# An antibody Fv against the helix-and-loop face of a YkoF domain protein

The surface covered by the binder comprised two helices, the short loop following the first of them, and the edges of neighboring strands. It mixed exposed aliphatic side chains with charged ones, many of them glutamates. The target was a putative thiamin/hydroxymethyl pyrimidine-binding YkoF domain-containing protein from Bacillales incertae sedis, and the sequence used may represent a single domain.

Target sequence: MIISAQVALYPLSRPDIDQIVSDALAELEKLKVEGLQIEVGSMSSVLRGEEELVWRAIRLLFSEGGKKNPVVLHVTVSNECGC

Starting Fv: VH: EVQLQQSGAELVKPGASVKLSCTSSGFTYTIYTIQWVKQRPEEGLEWIGRIIPALDLIKYDPKFQGKATITVDTSSNTAYLQLNSLTSEDTALYYCTRLELVDGRIENYWGQGTLVTVSA VL: DIQMTQSPASLSASVGETVTITCRASGNINNALSWFQQKQGKSPQLLVYSASNLADGVPSRFSGSGSGTQYSLKINSLQPEDFGTYYCQHYFRSPSTFGGGTKLEIK

The predicted pose of the binder on its target:
Amino acid sequence: MIISAQVALYPLSRPDIDQIVSDALAELEKLKVEGLQIEVGSMSSVLRGEEELVWRAIRLLFSEGGKKNPVVLHVTVSNECGC
Amino acid sequence: EVQLQQSGAELVKPGASVKLSCTSSGFTYTIYTIQWVKQRPEEGLEWIGRIIPALDLIKYDPKFQGKATITVDTSSNTAYLQLNSLTSEDTALYYCTRLELVDGRIENYWGQGTLVTVSA
Amino acid sequence: DIQMTQSPASLSASVGETVTITCRASGNINNALSWFQQKQGKSPQLLVYSASNLADGVPSRFSGSGSGTQYSLKINSLQPEDFGTYYCQHYFRSPSTFGGGTKLEIK
């Protein structure tokens, strides 16, 4: 099943927020070889793909973004992909 | 130099199992995918399945569910394809192929193939 | 599951000609499509990914196009080394599938 997830990563208590978010998104980009679609927006990103891959991508984003600092990750998931 | 080296040809009897290997060398660590592809003589390519080791995510074509098992040993950079309950339909050349993203581009590498011959 | 229908199955052409190979998907694959070249006795080699992006080192006479369910590989000014079999593959969802192949023979 193809699903969509809107994700917004918020690193906490850091002066290098943009770099942390950029580095975490760069790890997700590596999953494009498996058909993961990523649309980066100014305030959030949209992931679309096979359900199991999207859930693993969400976990990857959280762990990469939070490996050196606390984070908040907002996630909205829909099975209405608009494909 | 980056390469995928596959194990040697196999001659096996019907009903047996075989385990093929695919060793990666020369790669910088990154998230990658290993796919296995079957090609019978004078026929096209068939996708068997793939593994994404960093995500522990494995998928098979339904045609190979129960026939094929894909595993990886990350310490030796070696992926494996086990084929069970072999029949003459399993006689084929088996490729491993690796996909990764390097500098925003998809890089794709293929092993040389392993010939499996199932003969009574 | 998404099936790929590739045409033609075989094609004869002369050096210098332009040829087009097509793949039709049974459902939208959203440009998650690759093209491969396989020369006799050799492993496949990636030509195009994401429907239209040339792989590194691939001559510019190769181009991919299409969207949705319809995709094409075009080879301009055919060279002797372009002879072989071409495959499309979608990677939109599991299972991934290949087209049936197009055998390109030089007249």

All structures and outcomes described here were computed, and no affinity was measured. Residues were numbered sequentially along each chain, with binder residues labeled VH or VL and unlabeled residues belonging to the target. In each round, a script introduced mutations into the parent, the best design up to that point.

In the starting model, VH CDR-H1 lay against K30 and L60, while CDR-H2 engaged E34 and the helix spanning E52 to R56. CDR-H3 gathered around V33, and the VL loops covered I2, G35, Q37 and E50.

## The strand edges and the charged rim

With VL N30→V/Y91→S in round 1, predicted binding came out much weaker than for the parent. VL N30 had hydrogen-bonded to Q37, including through a backbone contact, whereas valine only rested against it. VL Y91 had covered V33 and G35; serine made a main-chain hydrogen bond with G35 but gave up the ring's packing. That bond apparently did not compensate for the combined losses.

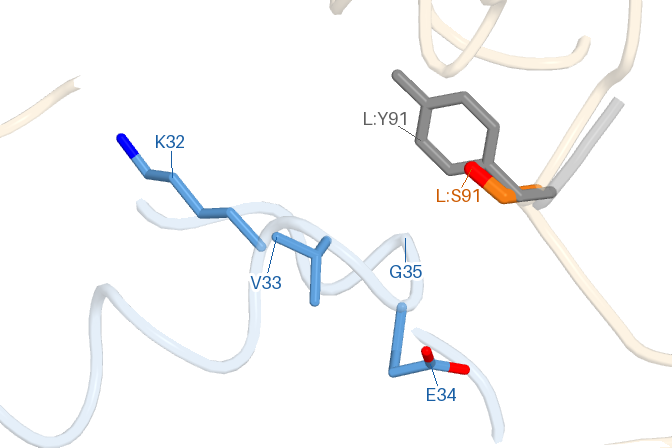
VL Y91→S beside target K32, V33, E34 and G35, with the old side chain in gray, the new one in orange and target residues in blue. Throughout, dashed lines are the polar contacts of just the one model drawn; only those that persist from model to model count as bonds in the text.

In round 2, the modeled complex suggested that VH K59→F/VL R93→Q loosened binding. VH F59 lay against E50 in place of the lysine's salt bridge to E52, and VL Q93 contacted E50 where arginine had contacted I2. VH R50 gained a salt bridge to E50, but the contacts of VH L99 with V33 and VL Y91 with G35 disappeared. Removing two positive charges plausibly suited this acidic patch poorly.

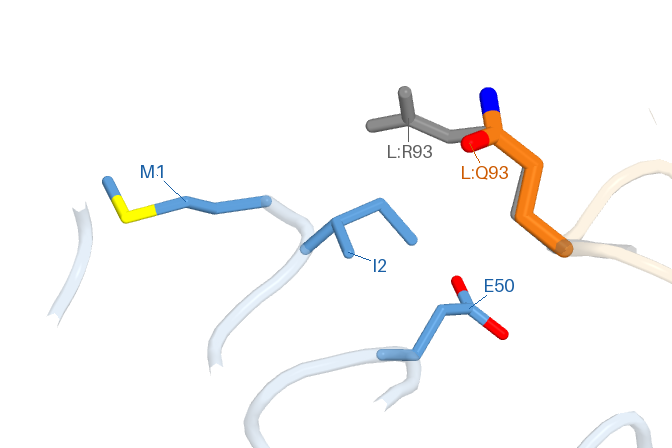
VL R93→Q with target M1, I2 and E50.

For VH D56→Y/VL S94→H in round 3, the computed outcome was strongly negative. In the parent, VH D56 had made a backbone hydrogen bond with R56, and VL S94 had been hydrogen-bonded to E50. The variant could not be placed reliably on the target. Rings may have been difficult to accommodate at these close polar contacts, but neither mutation could be blamed individually.

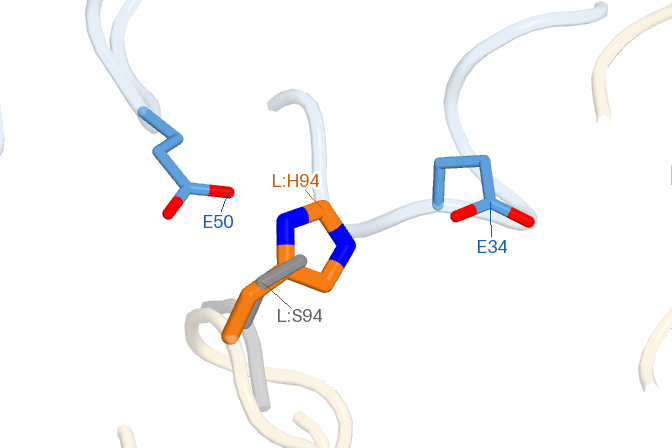
VL S94→H near target E34 and E50, with the variant superimposed on the parent's pose.

The VH T30→R/K59→L change of round 4 seemed to hurt predicted binding. VH R30 exchanged the threonine's hydrogen bond to K30 for salt bridges with E27 and E64. VH L59 lost the pairing with E52 and only grazed E50, and VH L99 again left V33. Both uncharged replacements of VH K59 had thus appeared in poorer designs, suggesting that its charge mattered.

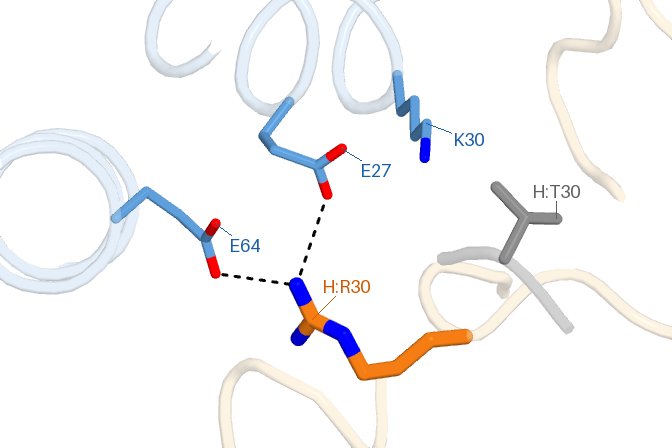
VH T30→R with target E27, K30 and E64.

In round 5, the modeled affinity of the VL N30→L/Y91→L variant probably sank far below the parent's. No dependable binding arrangement emerged. Leucine could reproduce neither the amide that VL N30 presented to Q37 nor the flat ring that VL Y91 laid over V33 and G35. Together with round 1, this suggested that general hydrophobicity was not enough for this pair of positions.

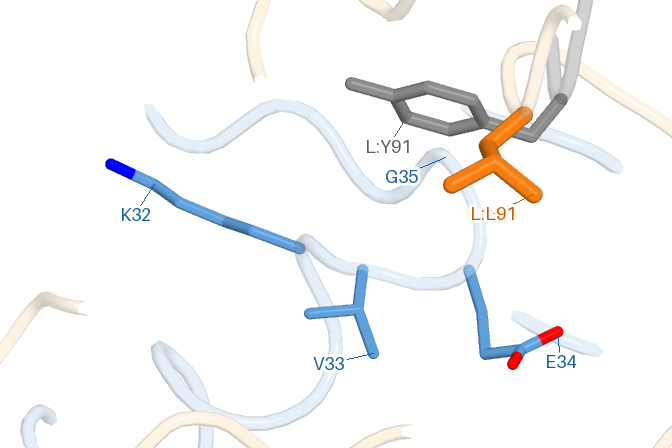
VL Y91→L with target K32, V33, E34 and G35.

## The glutamates E34 and E50

With VH I52→L/E100→D in round 6, computed binding was much weaker. VH I52 had been seated against E34, while VH E100 had only brushed V33. Although both mutations were conservative, the variant's position on the target was uncertain. Moving a branch point or shortening a side chain can disturb a loop, but the contacts did not establish the cause.

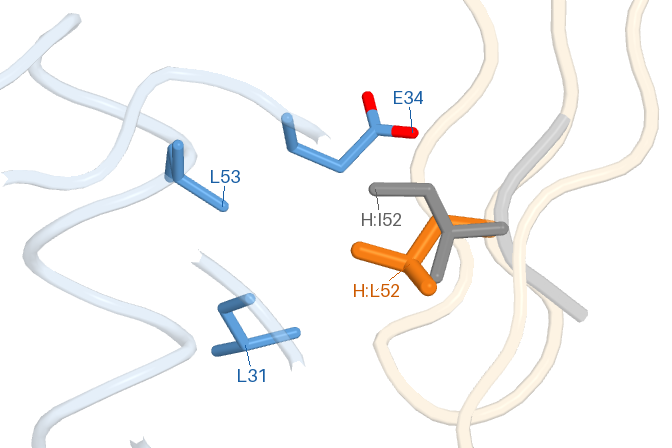
VH I52→L with target L31, E34 and L53.

The round 7 model indicated that VL N30→E/S94→V weakened binding. VL E30 left Q37 to lie against R48 and form a salt bridge with it. VL V94 kept the backbone hydrogen bond to E50 but offered a nonpolar surface in place of the serine hydroxyl, and VH K59 made additional contact with E52. The new ion pair evidently did not make up for the lost hydrogen bonding, perhaps because exposed charges are already well solvated.

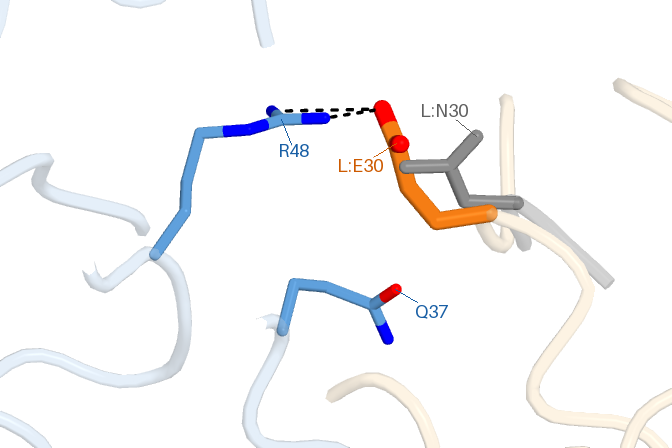
VL N30→E with target Q37 and R48.

Round 8 tested VH R50→N/L57→D, and the computed effect on binding was sharply unfavorable. VH R50 had lain along E34 and formed a salt bridge with it, and VH L57 had covered E52 and L53. The variant had no well-defined pose. A likely explanation was that it both removed a countercharge from one glutamate and put a carboxylate beside another.

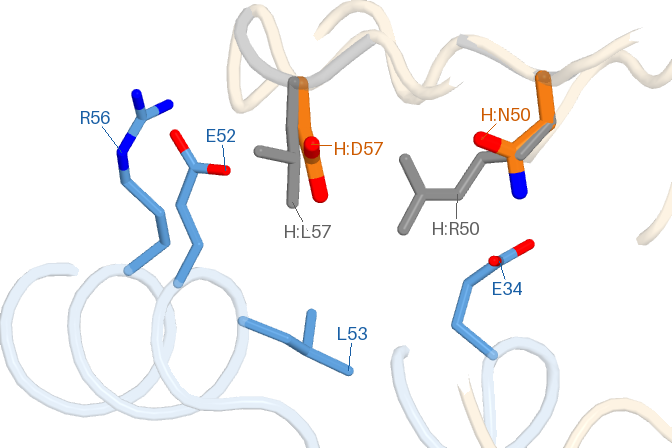
VH L57→D/R50→N near target E34, E52, L53 and R56, with the variant superimposed on the parent's pose.

## V33 and the adjoining helix

In round 9, VH I106→M/VL R93→K appeared to help predicted binding. VH M106 contacted V33 as isoleucine had, and VL K93 contacted I2 as arginine had. Flexible, unbranched methionine may have fitted V33 more closely, while lysine preserved the positive charge near the acidic edge. The unchanged partners did not explain the gain or show which mutation produced it. Both were carried forward in the new parent.

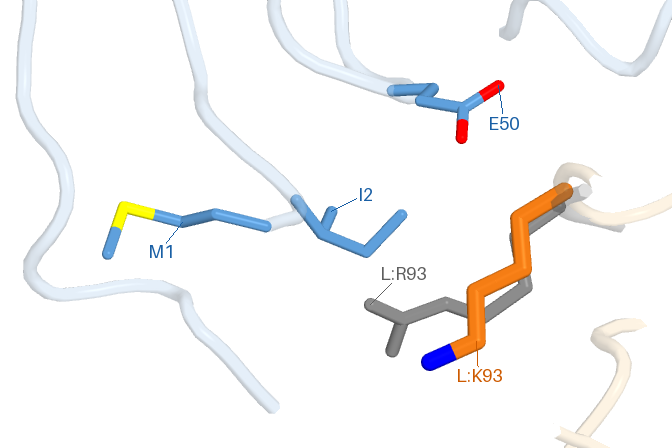
VL R93→K with target M1, I2 and E50.

The predicted affinity of the round 10 variant, VH L99→I/VL A32→F, probably fell well below that of the parent. VH I99 lost the leucine's contact with V33, and VL F32, like the alanine before it, found no consistent partner. The VH T30 hydrogen bond to K30 and the VL Y91 contact with G35 also vanished. The β-branched isoleucine may have been the wrong shape to reach V33, although its effect was not isolated.

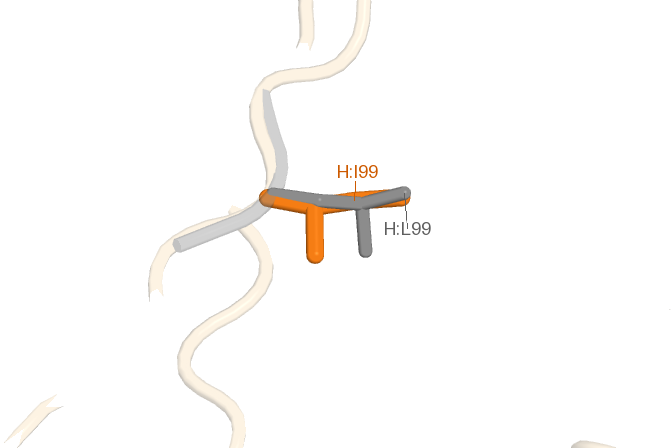
VH L99→I, with the parent superimposed on the new pose and no target residue close enough to be drawn.

With VH E100→Q/VL A32→F in round 11, modeled binding came out far weaker. The Fv shifted on the target, so that VH position 100 skimmed A26 instead of V33, and VL F32 made marginal contact with P15, K68 and N69. VH T30 lost K30, VH I31 lost L60, and VH D56 lost its backbone hydrogen bond to R56. The displacement probably accounted for the decline, but the contacts did not reveal what triggered it.

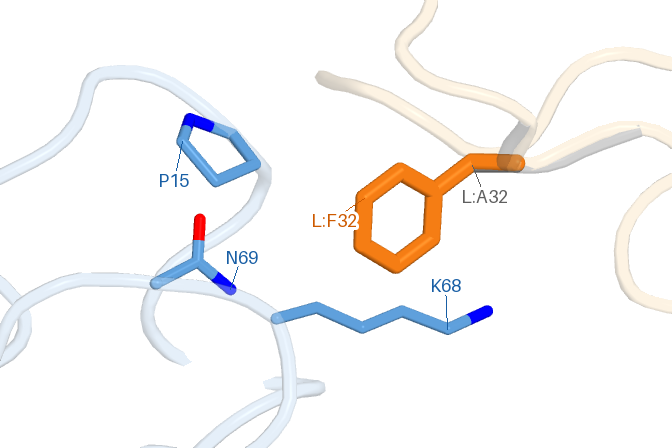
VL A32→F with target P15, K68 and N69, with the parent superimposed on the new pose.

In round 12, modeling suggested that VH I31→L/VL S94→A greatly loosened binding. VH I31 had fitted against K30 and L60, and VL S94 had hydrogen-bonded to E50, but the variant yielded no trustworthy complex. Because alanine is small, crowding could not be a general explanation for the results at VL position 94. Loss of the hydroxyl was common to them, although the altered branching at VH position 31 could also have contributed here.

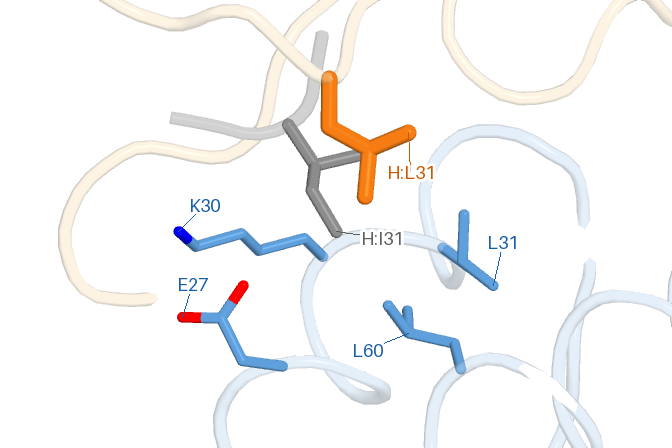
VH I31→L with target E27, K30, L31 and L60.

## K30 and the G35 loop

For VH Y29→D/VL A32→F in round 13, the computed outcome was positive for binding. Neither original residue had held a steady contact. VH D29 now lay against K30 and formed a salt bridge with it, despite the like charge of nearby E27, while VL F32 settled over G35 and Q37. VL Y91 traded its packing on G35 for a main-chain hydrogen bond, and VH T30 released K30.

Glycine leaves backbone exposed, which plausibly gave the phenyl ring a flat surface to cover. However, the same phenylalanine had missed this site in rounds 10 and 11, so its value seemed to depend on the accompanying mutation. Both changes passed into the new parent.

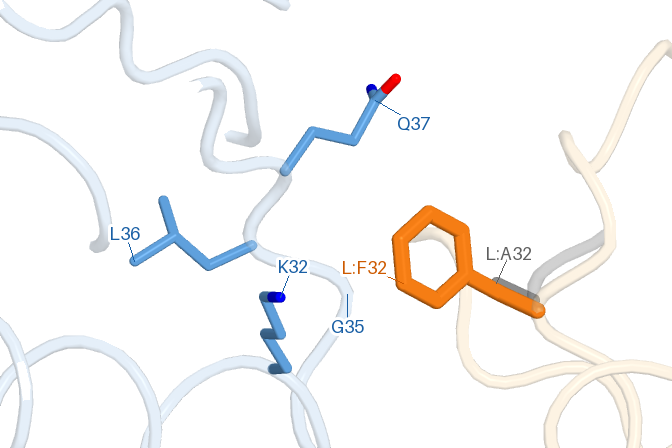
VL A32→F with target K32, G35, L36 and Q37.

The VH D29→N/VL S94→D change in round 14 seemed to hurt considerably in the prediction. Neutral VH N29 lost the salt bridge and retained only a glancing contact with K30. VL D94 preserved the backbone hydrogen bond to E50 but brought a carboxylate close to that glutamate, probably creating repulsion. VH L101 also parted from E29, and the main-chain bond between VL Y91 and G35 was lost.

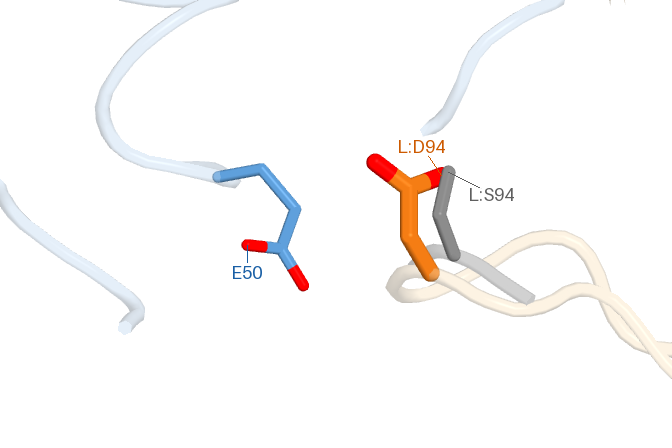
VL S94→D with target E50.

In round 15, the computed affinity of the VH I58→T/E100→Q variant probably stayed level with the parent's, and the parent was retained. VH position 58 had no stable target contact with either side chain, and VH Q100 brushed V33 just as glutamate had. Glutamine was therefore tolerated in this setting, unlike the combination in round 11. VH D29 lost its contacts with K30 and VH L101 left E29 without an evident penalty, which cautioned against crediting the round 13 gain to the salt bridge alone.

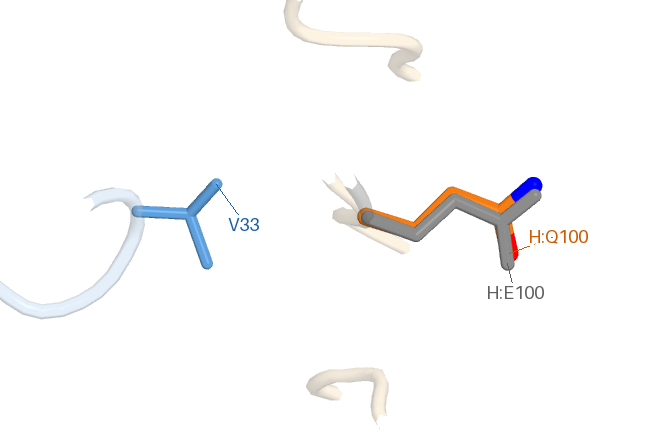
VH E100→Q with target V33.

## The complete interface

The best design was the round 13 variant, which carried VH Y29→D/I106→M and VL A32→F/R93→K. It was predicted to bind far better than the starting Fv, and its interface was modeled with confidence. In that model, VL K93 lay against E50, VL F92 covered I2, and VL F32 rather than VL N30 was the main partner of Q37.

Final Fv: VH: EVQLQQSGAELVKPGASVKLSCTSSGFTDTIYTIQWVKQRPEEGLEWIGRIIPALDLIKYDPKFQGKATITVDTSSNTAYLQLNSLTSEDTALYYCTRLELVDGRMENYWGQGTLVTVSA VL: DIQMTQSPASLSASVGETVTITCRASGNINNFLSWFQQKQGKSPQLLVYSASNLADGVPSRFSGSGSGTQYSLKINSLQPEDFGTYYCQHYFKSPSTFGGGTKLEIK

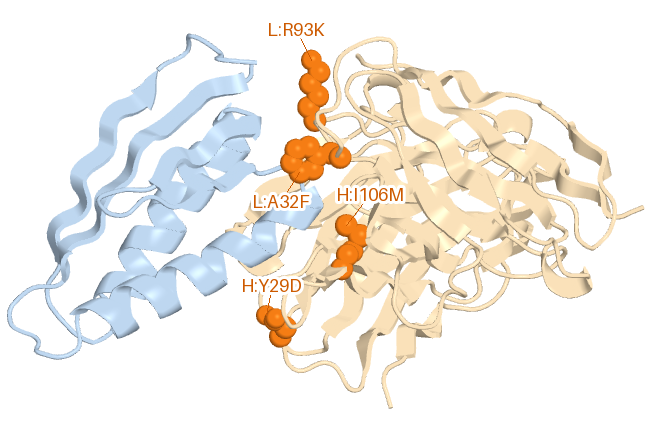
The whole final complex, with the target in pale blue, the binder in pale orange and side chains differing from the start as orange spheres.

## What the target surface favored

The predictions favored a nonpolar cluster around V33, supplied by VH L99, L101 and M106 and VL Y91, with VL F32 extending aromatic coverage over G35 and Q37. Aliphatic side chains at VH I31, L55 and L57 covered the helices, and VH I52 rested against E34. Around these, the models favored matched polar partners: VH R50 and T33 for E34, VH K59 for E52, a small hydroxyl at VL S94 for E50, and a basic residue at VL position 93. Backbone hydrogen bonds involving VH L55 and D56 held R56, while an acid at VH position 29 suited K30 with less certain benefit.

The predictions disfavored carboxylates beside E50 or E52, removal of the basic residues facing the glutamates, and replacement of VL S94 or the VL N30/Y91 pair. Exchanges between leucine and isoleucine at VH positions 31, 52 and 99 all appeared in much poorer designs, and new salt bridges at the rim did not offset lost contacts. Because every round changed two residues, these preferences remained inferences from pairs of mutations.